Designing a minibinder against the ferric uptake regulation protein

The target is the ferric uptake regulation protein from Pseudomonadota.

Target sequence: MDLIKQLRDTGIKITQHKLAILELFAEHKHLDAFKIAKTLQNKGIEISLATIYRILSSFEEHKIITKHNFGNEHANYELAVSNEHHDHLICLKCSKVIEFVSDEIEELQLQIAKQNNFEVKSHTLNLYGLCSECKLPAAN

Starting binder sequence: PIFDFDDDEYLIYLVIIVADKHNADELKELESLTEEEYEKAKNDEDSDEDALYALEVMLRVIKRKLDQQ

Predicted structure:
């Protein structure tokens, strides 16, 4: 991956806000802009949502992070250079995201592709529902 | 060596550490180099405060990744 050359060629500037946000991606697999703002505010770092979105857009443009729309109000982001494939369970009530991989599901997808003489380049599997806490009657 | 600290490219180095998968030996080497650079900067009265902050962030991330190995 030629990420170092790409970053040097664009002249991306160091800032404490960029460093702080990048550190959060080392701590959290999935982040949205509001989680970033709250976490940084708790650390005494004042930053506007507009600035957070600008930094996230820059990180996405430079392929540092990937943006996911899970159908809720806020986009979710994760590090882009993880080559680990995973699928998602998404809670419709609390927006909890659970990552999973199943070798059996992957194999069935390949069998379907083979049966149809189809070359698979990529896939996305998102399962939407209620997490263990939100499926309880008091939470419904 | 993986890094050349003659340049102030700390954001790029942090991106590499955060984004790329590193084995434990690479992370230990990065930790040692970053600790050396941090001590040089900390003891230098002319050091840029942003450089010290960047080195602190790099050390925290490297140590966290080592704990996850």
């Amino acid at each position: 991956m030629d990420l170092i050359k790409q970053l040097r060629d664009t002249g991306i500037k160091i800032t404490q806000h960029k460093l702080a946000i990048l550190e959060l991606f080392a701590e959290h697999k999935h982040l949205d802009a509001f989680k970033i703002a709250k976490t940084l505010q708790n650390k005494g770092i004042e930053i506007s949502l507009a600035t957070i979105y600008r930094i996230l857009s820059s990180f996405e443009e430079h392929k540092i992070i990937t943006k996911h729309n899970f159908g809720n109000e806020h986009a979710n982001y994760e590090l882009a250079v993880s080559n680990e494939h995973h699928d998602h369970l998404i809670c419709l009530k609390c927006s909890k995201v659970i990552e999973f991989v199943s070798d059996e599901i992957e194999e069935l997808q390949l069998q379907i592709a083979k049966q149809n003489n189809f070359e698979v380049k990529s896939h996305t599997l998102n399962l939407y529902g209620l997490c263990s806490e939100c499926k309880l009657p008091a939470a419904n | 060596p993986i890094f050349d600290f003659d340049d102030d490219e700390y954001l790029i180095y942090l991106v590499i550490i955060v984004a790329d998968k590193h084995n434990a030996d690479e992370l230990k080497e990065l930790e040692s180099l970053t600790e050396e650079e941090y001590e040089k900067a900390k003891n230098d009265e002319d050091s840029d405060e942003d450089a010290l902050y960047a080195l602190e962030v790099m050390l925290r991330v490297i140590k966290r990744k080592l704990d996850q190995q």

All structures and mutation effects described here are computed predictions, not measurements.

Round 1. D8G removes an acidic side chain from a loop of the starting binder, which has no reliable pose on the target. The variant is predicted to grip more firmly and becomes the template, the design on which further mutations are made. G8 only grazes target I14, so added flexibility or lost charge may matter more than contact.

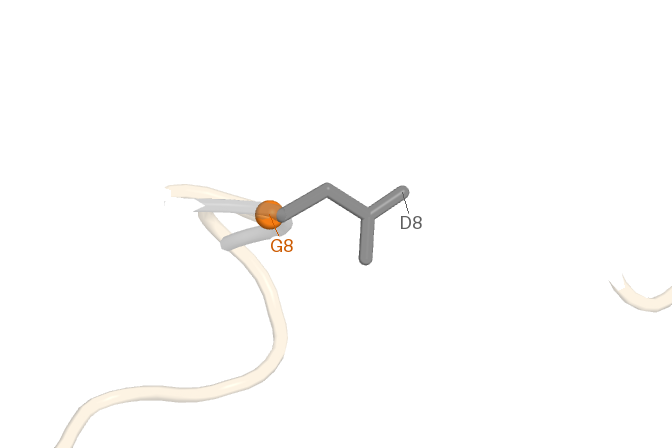
D8G, with the old side chain gray and the new orange; target residues, otherwise blue, are too distant to be drawn. These views use one predicted model apiece and draw its polar contacts as dashes; a bond that most other predictions lack is treated as absent in the text.

Round 2. L11I alters a helix 1 leucine that lies against target I12, I14, K18 and L19. With it, the binder is expected to fall far short of the template. No dependable pose remains, perhaps because isoleucine's branch near the backbone fits this arrangement poorly.

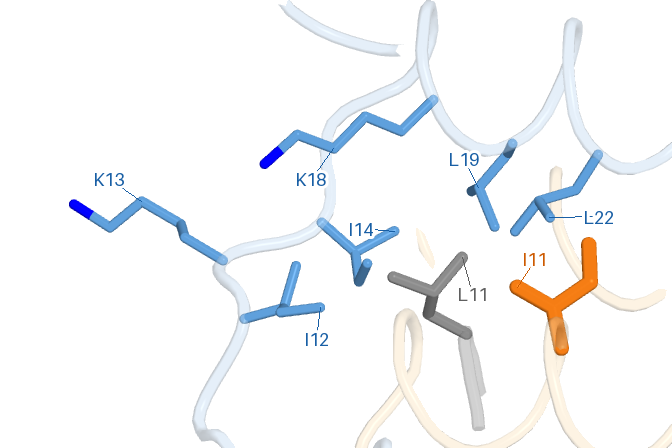
L11I beside target I12, I14, K18, L19 and L22.

Round 3. L11Y puts an aromatic ring into that same largely hydrophobic patch. Predicted binding drops sharply, and the template keeps L11. The binder again has no clear placement; tyrosine may be too bulky or polar here.

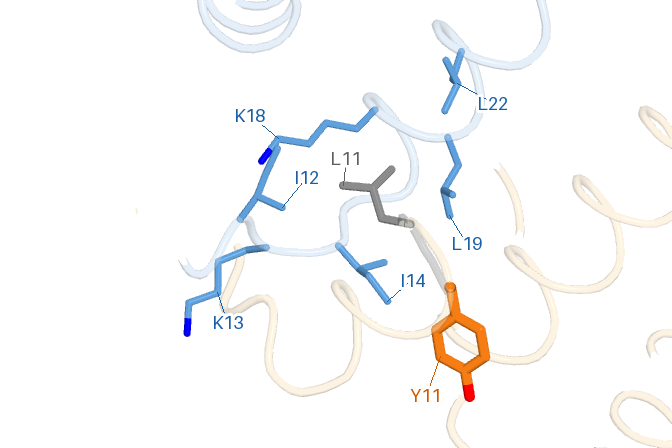
L11Y overlaid on the template's pose, with target I12, I14, K18 and L19.

Round 4. D7W, K21T, Y53M and R60Y come together. Binder D7 and R60 form salt bridges with target R8 and E23, respectively, while K21 brushes target E84 and Y53 rests on target Q16 and L19. The variant is predicted to grip far less firmly and is discarded. Removing both bridges could explain its uncertain pose, but no mutation is isolated.

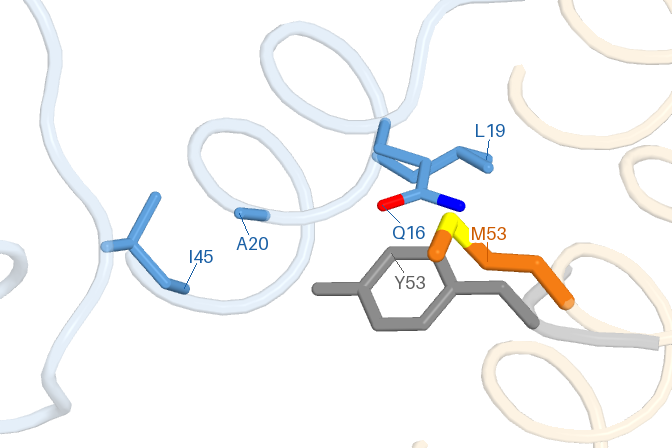
Y53M overlaid on the template's pose, near target Q16 and L19.

Round 5. The mutations are I12A, I16R, V18I and E49P. Binder I12 touches target I4, L7 and R8; I16 touches target I4; V18 meets target L22, A26 and L79; and E49 grazes target Q16. This set is expected to underperform the template badly. No reliable pose emerges, possibly because arginine brings charge to a hydrophobic contact or proline disturbs helix 3.

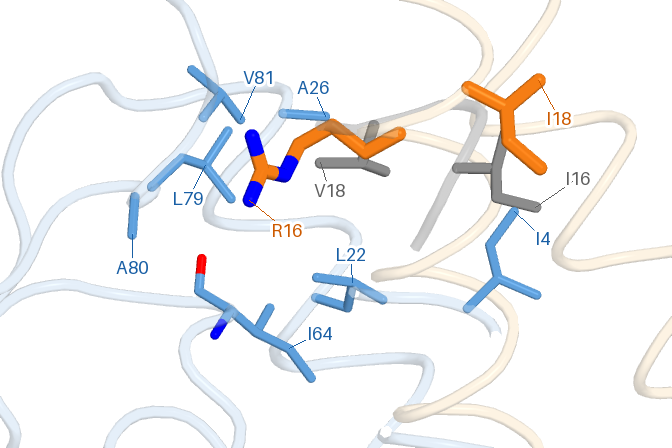
V18I and I16R overlaid on the template's pose, with target I4, L22, A26 and L79.

Round 6. I12A and V18I return with E9N, which replaces a loop glutamate salt-bridged to target R8. Predicted binding improves, and all three enter the template. N9 touches target R8 without the bridge, A12 keeps only target L7, and I18 retains valine's partners. Binder L11 shifts from target I14 and K18 to L22, and binder L14 leaves target L19. The previous loss therefore probably involves I16R or E49P, unless E9N compensates here.

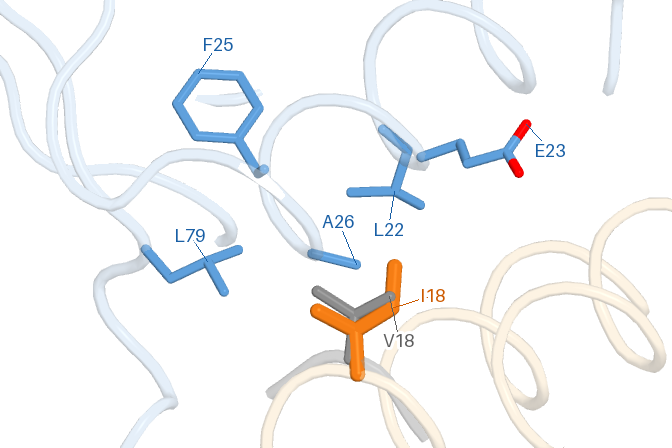
V18I among target L22, A26 and L79.

Round 7. A54F enlarges a helix 3 alanine that sits against target L19. The modelled grip is far weaker, so A54 stays. The binder loses its defined pose, suggesting there is no room for a ring.

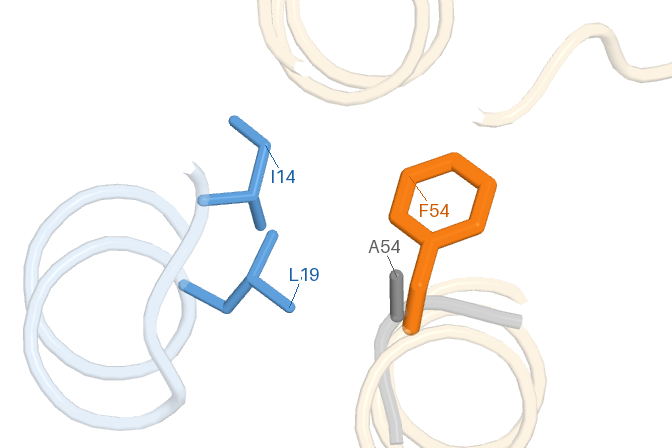
A54F beside target I14 and L19.

Round 8. L11I is paired with A51E. Binder L11 now touches target L22, while A51 has no lasting contact. With this pair, the binder is predicted to outbind the template, and it takes over that role. I11 reaches target I14 as well as L22, and E51 skims target I14. The contrast with round 2 may reflect the altered packing since round 6, or help from E51: a mutation's effect can depend on its neighbors.

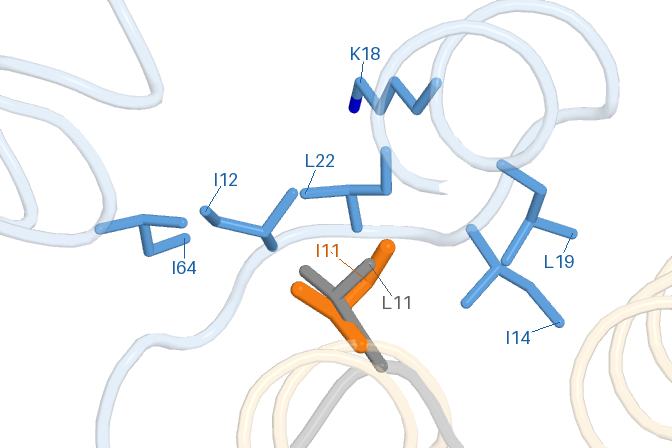
L11I among target I12, I14, L19 and L22.

Round 9. Y53S and V57K change helix 3, where Y53 lies on target Q16 and L19, and V57 on target E23. Computed binding falls steeply, and neither is kept. Yet S53 and binder D50 hydrogen-bond to target Q16, and K57 touches target L19 and forms a salt bridge with target E23. New polar contacts may fail to repay the loss of aromatic packing, though the two mutations are not separated.

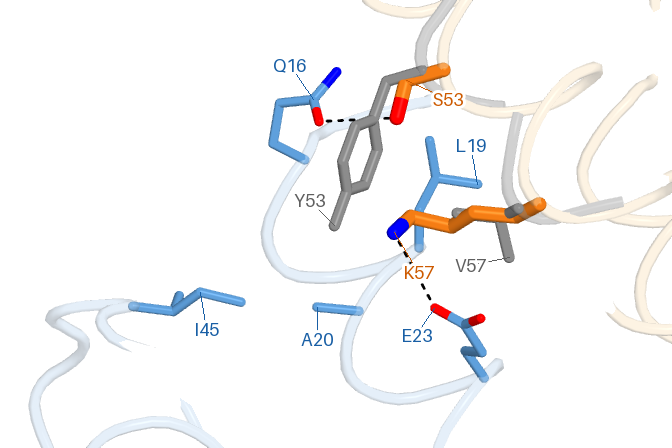
Y53S and V57K with target Q16, L19 and E23.

Round 10. N9L replaces an asparagine that touches target R8 and hydrogen-bonds to its backbone. The binder is predicted to hold less firmly, so N9 remains. Leucine makes no stable contact, and its side chain cannot form that hydrogen bond, which is the likely cost.

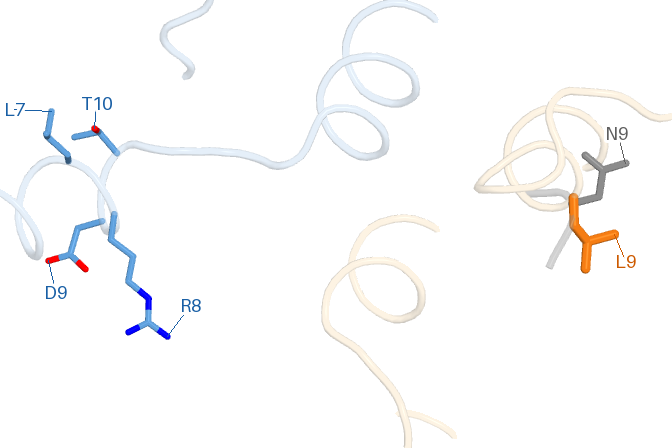
N9L near target L7, R8, D9 and T10.

Round 11. I2H and E36A change a loop residue and a helix 2 residue, neither in sustained contact with the target. The variant is expected to track the template closely and is not adopted. The new residues also stay off the interface, which probably explains the tie.

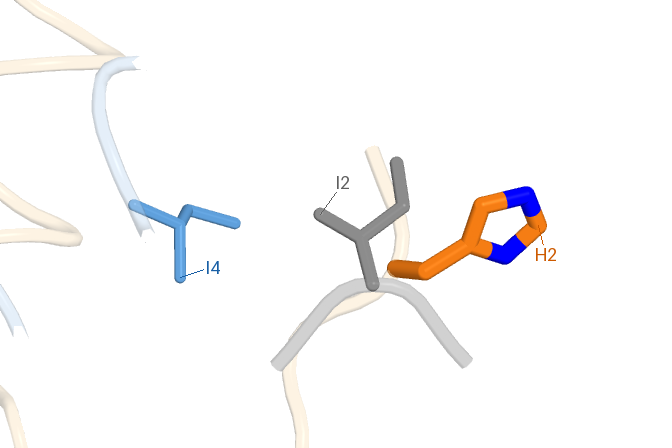
I2H with target I4.

Round 12. N9H, I11L, L14Y and Y53L alter four contacts: N9 with target R8, I11 with target I14 and L22, L14 with target L22, and Y53 with target Q16 and L19. Together they greatly reduce predicted binding, and the template stands. Without a trustworthy pose, crowding by Y14 and loss of the N9 hydrogen bond are only possible causes.

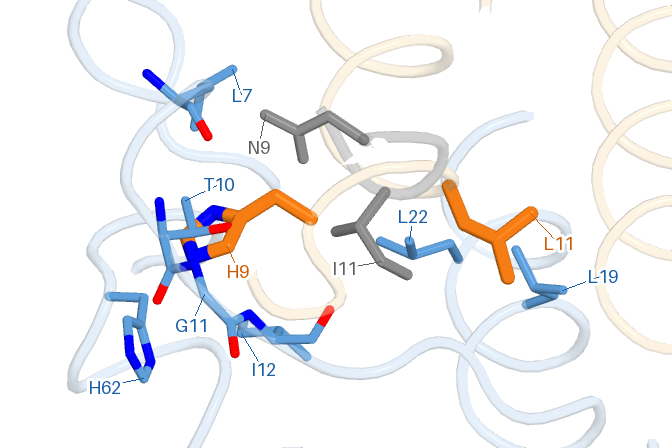
I11L and N9H overlaid on the template's pose, near target L7, T10, I12 and L22.

Round 13. N9E and Y53F, at the contacts with target R8 and with target Q16 and L19, accompany L33Q and E45P outside the interface. The predicted grip loosens, and the set is dropped. E9 regains its salt bridge, F53 keeps tyrosine's partners, and binder D6 and D7 gain contacts. However, binder A12 and V15 lose target L7 and L22, respectively, and that hydrophobic packing may be worth more than the gains in the loop.

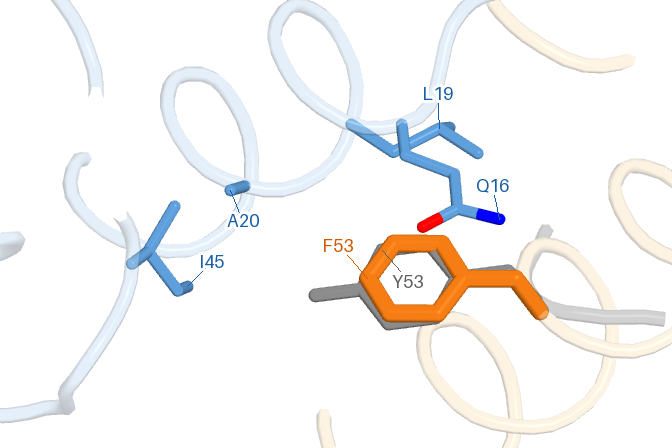
Y53F beside target Q16 and L19.

Round 14. D67A removes a charge near the end of helix 3, where there is no persistent target contact. The binder is expected to match the template, which stays unchanged. A67 finds no partner either, so this position seems to contribute little.

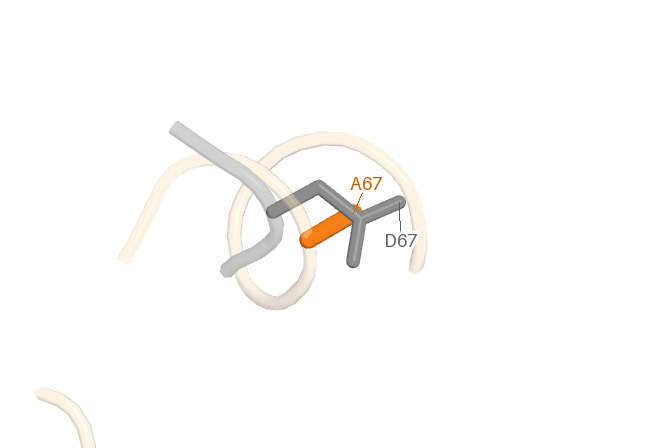
D67A, with no target residue near enough to be drawn.

Round 15. V15T, K21P, D48S and V57A are combined. Binder V15 touches target L7 and L22, V57 touches target E23, and loop residues K21 and D48 have no regular partners. Predicted binding improves, making this the template. T15 meets target L7 and V81, A57 only brushes target E23, and P21 and S48 remain unengaged. Binder F3 gains target I4, while binder I16 and D20 gain target L3. The binder may settle closer to the target's N-terminal helix, but no single mutation can take the credit.

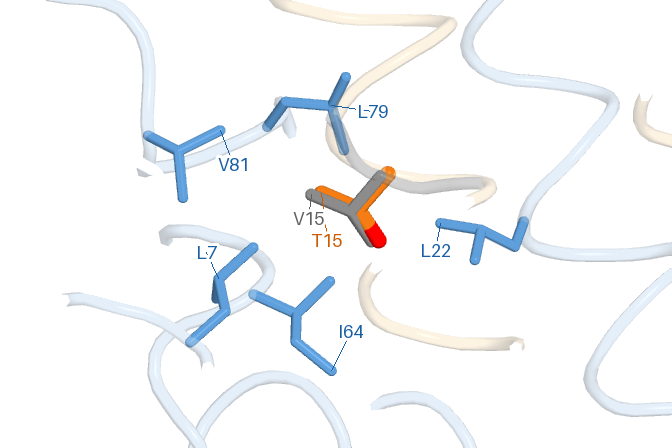
V15T among target L7, L22 and V81.

Round 16. F3Y, D20L, R60F and R64Y are made together. Binder F3, D20 and R64 touch target I4, L3 and E27, respectively, and R60 forms a salt bridge with target E23. The variant is modelled to grip far less firmly and is set aside. Its pose is unresolved; plausibly, aromatic rings are poor substitutes for arginines facing two glutamates.

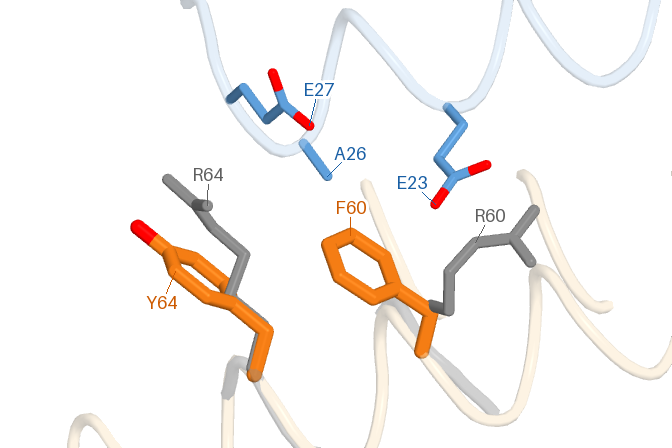
R60F and R64Y overlaid on the template's pose, with target E23, A26 and E27.

Round 17. The mutations are N9Q, L14F, E51D and A54M. Binder N9 now only grazes target L7, R8 and T10, and E51 grazes target I14, while L14 and A54 rest on target L22 and L19. This variant is expected to trail the template by a wide margin. It has no convincing pose. Extra bulk at binder positions 14 and 54 is a plausible cause, consistent with rounds 7 and 12.

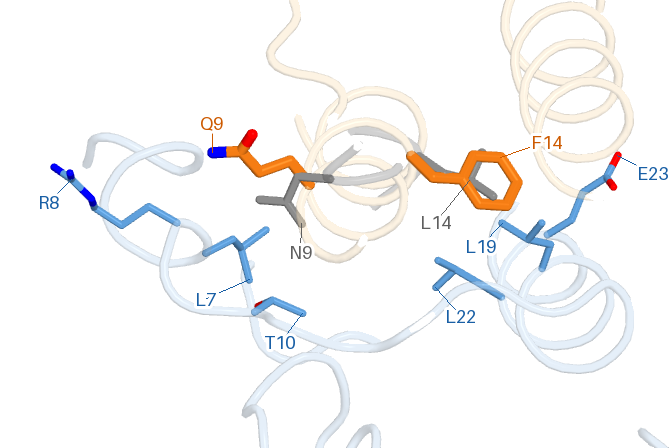
N9Q and L14F overlaid on the template's pose, near target L7, R8, L19 and L22.

The best design is the round 15 template, which carries D8G, E9N, L11I, I12A, V15T, V18I, K21P, D48S, A51E and V57A. It has a confidently modelled interface and is predicted to bind far better than the start.

Final binder sequence: PIFDFDDGNYIAYLTIIIADPHNADELKELESLTEEEYEKAKNDEDSSEDELYALEAMLRVIKRKLDQQ

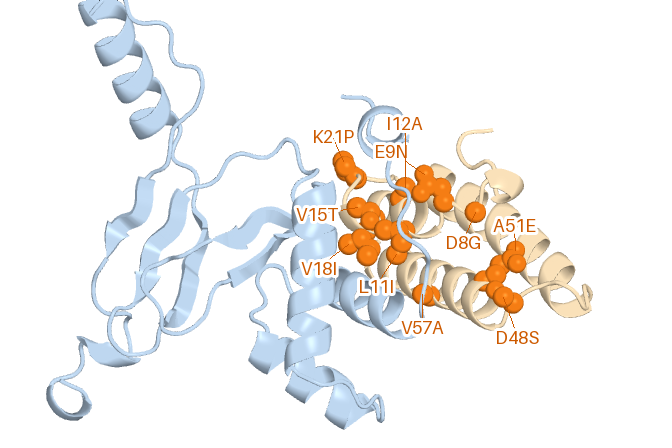
The final complex, with the target pale blue, the binder pale orange and side chains that differ from the start as orange spheres.

The predictions favor a mostly aliphatic face on binder helix 1. I11 sits among target I12, I14, L22 and F59; L14 and I18 also meet target L22, with I18 reaching target A26 and L79; and I16 covers target L3, I4 and L7. Small A12 and T15 fit against target L7, although both arrive with other mutations. In the preceding loop, glycine is favored at position 8, and asparagine over leucine at 9.

On binder helix 3, the predictions favor tyrosine at 53 against target Q16 and L19, and alanine at 54 against target L19. They also appear to favor arginines at 60 and 64, facing target E23 and E27; the evidence for 53, 60 and 64 comes only from combined mutations. They argue against aromatic rings at 11 and 54, probably against bulk at 14 and charge at 16, and against giving up hydrophobic packing for extra salt bridges or hydrogen bonds.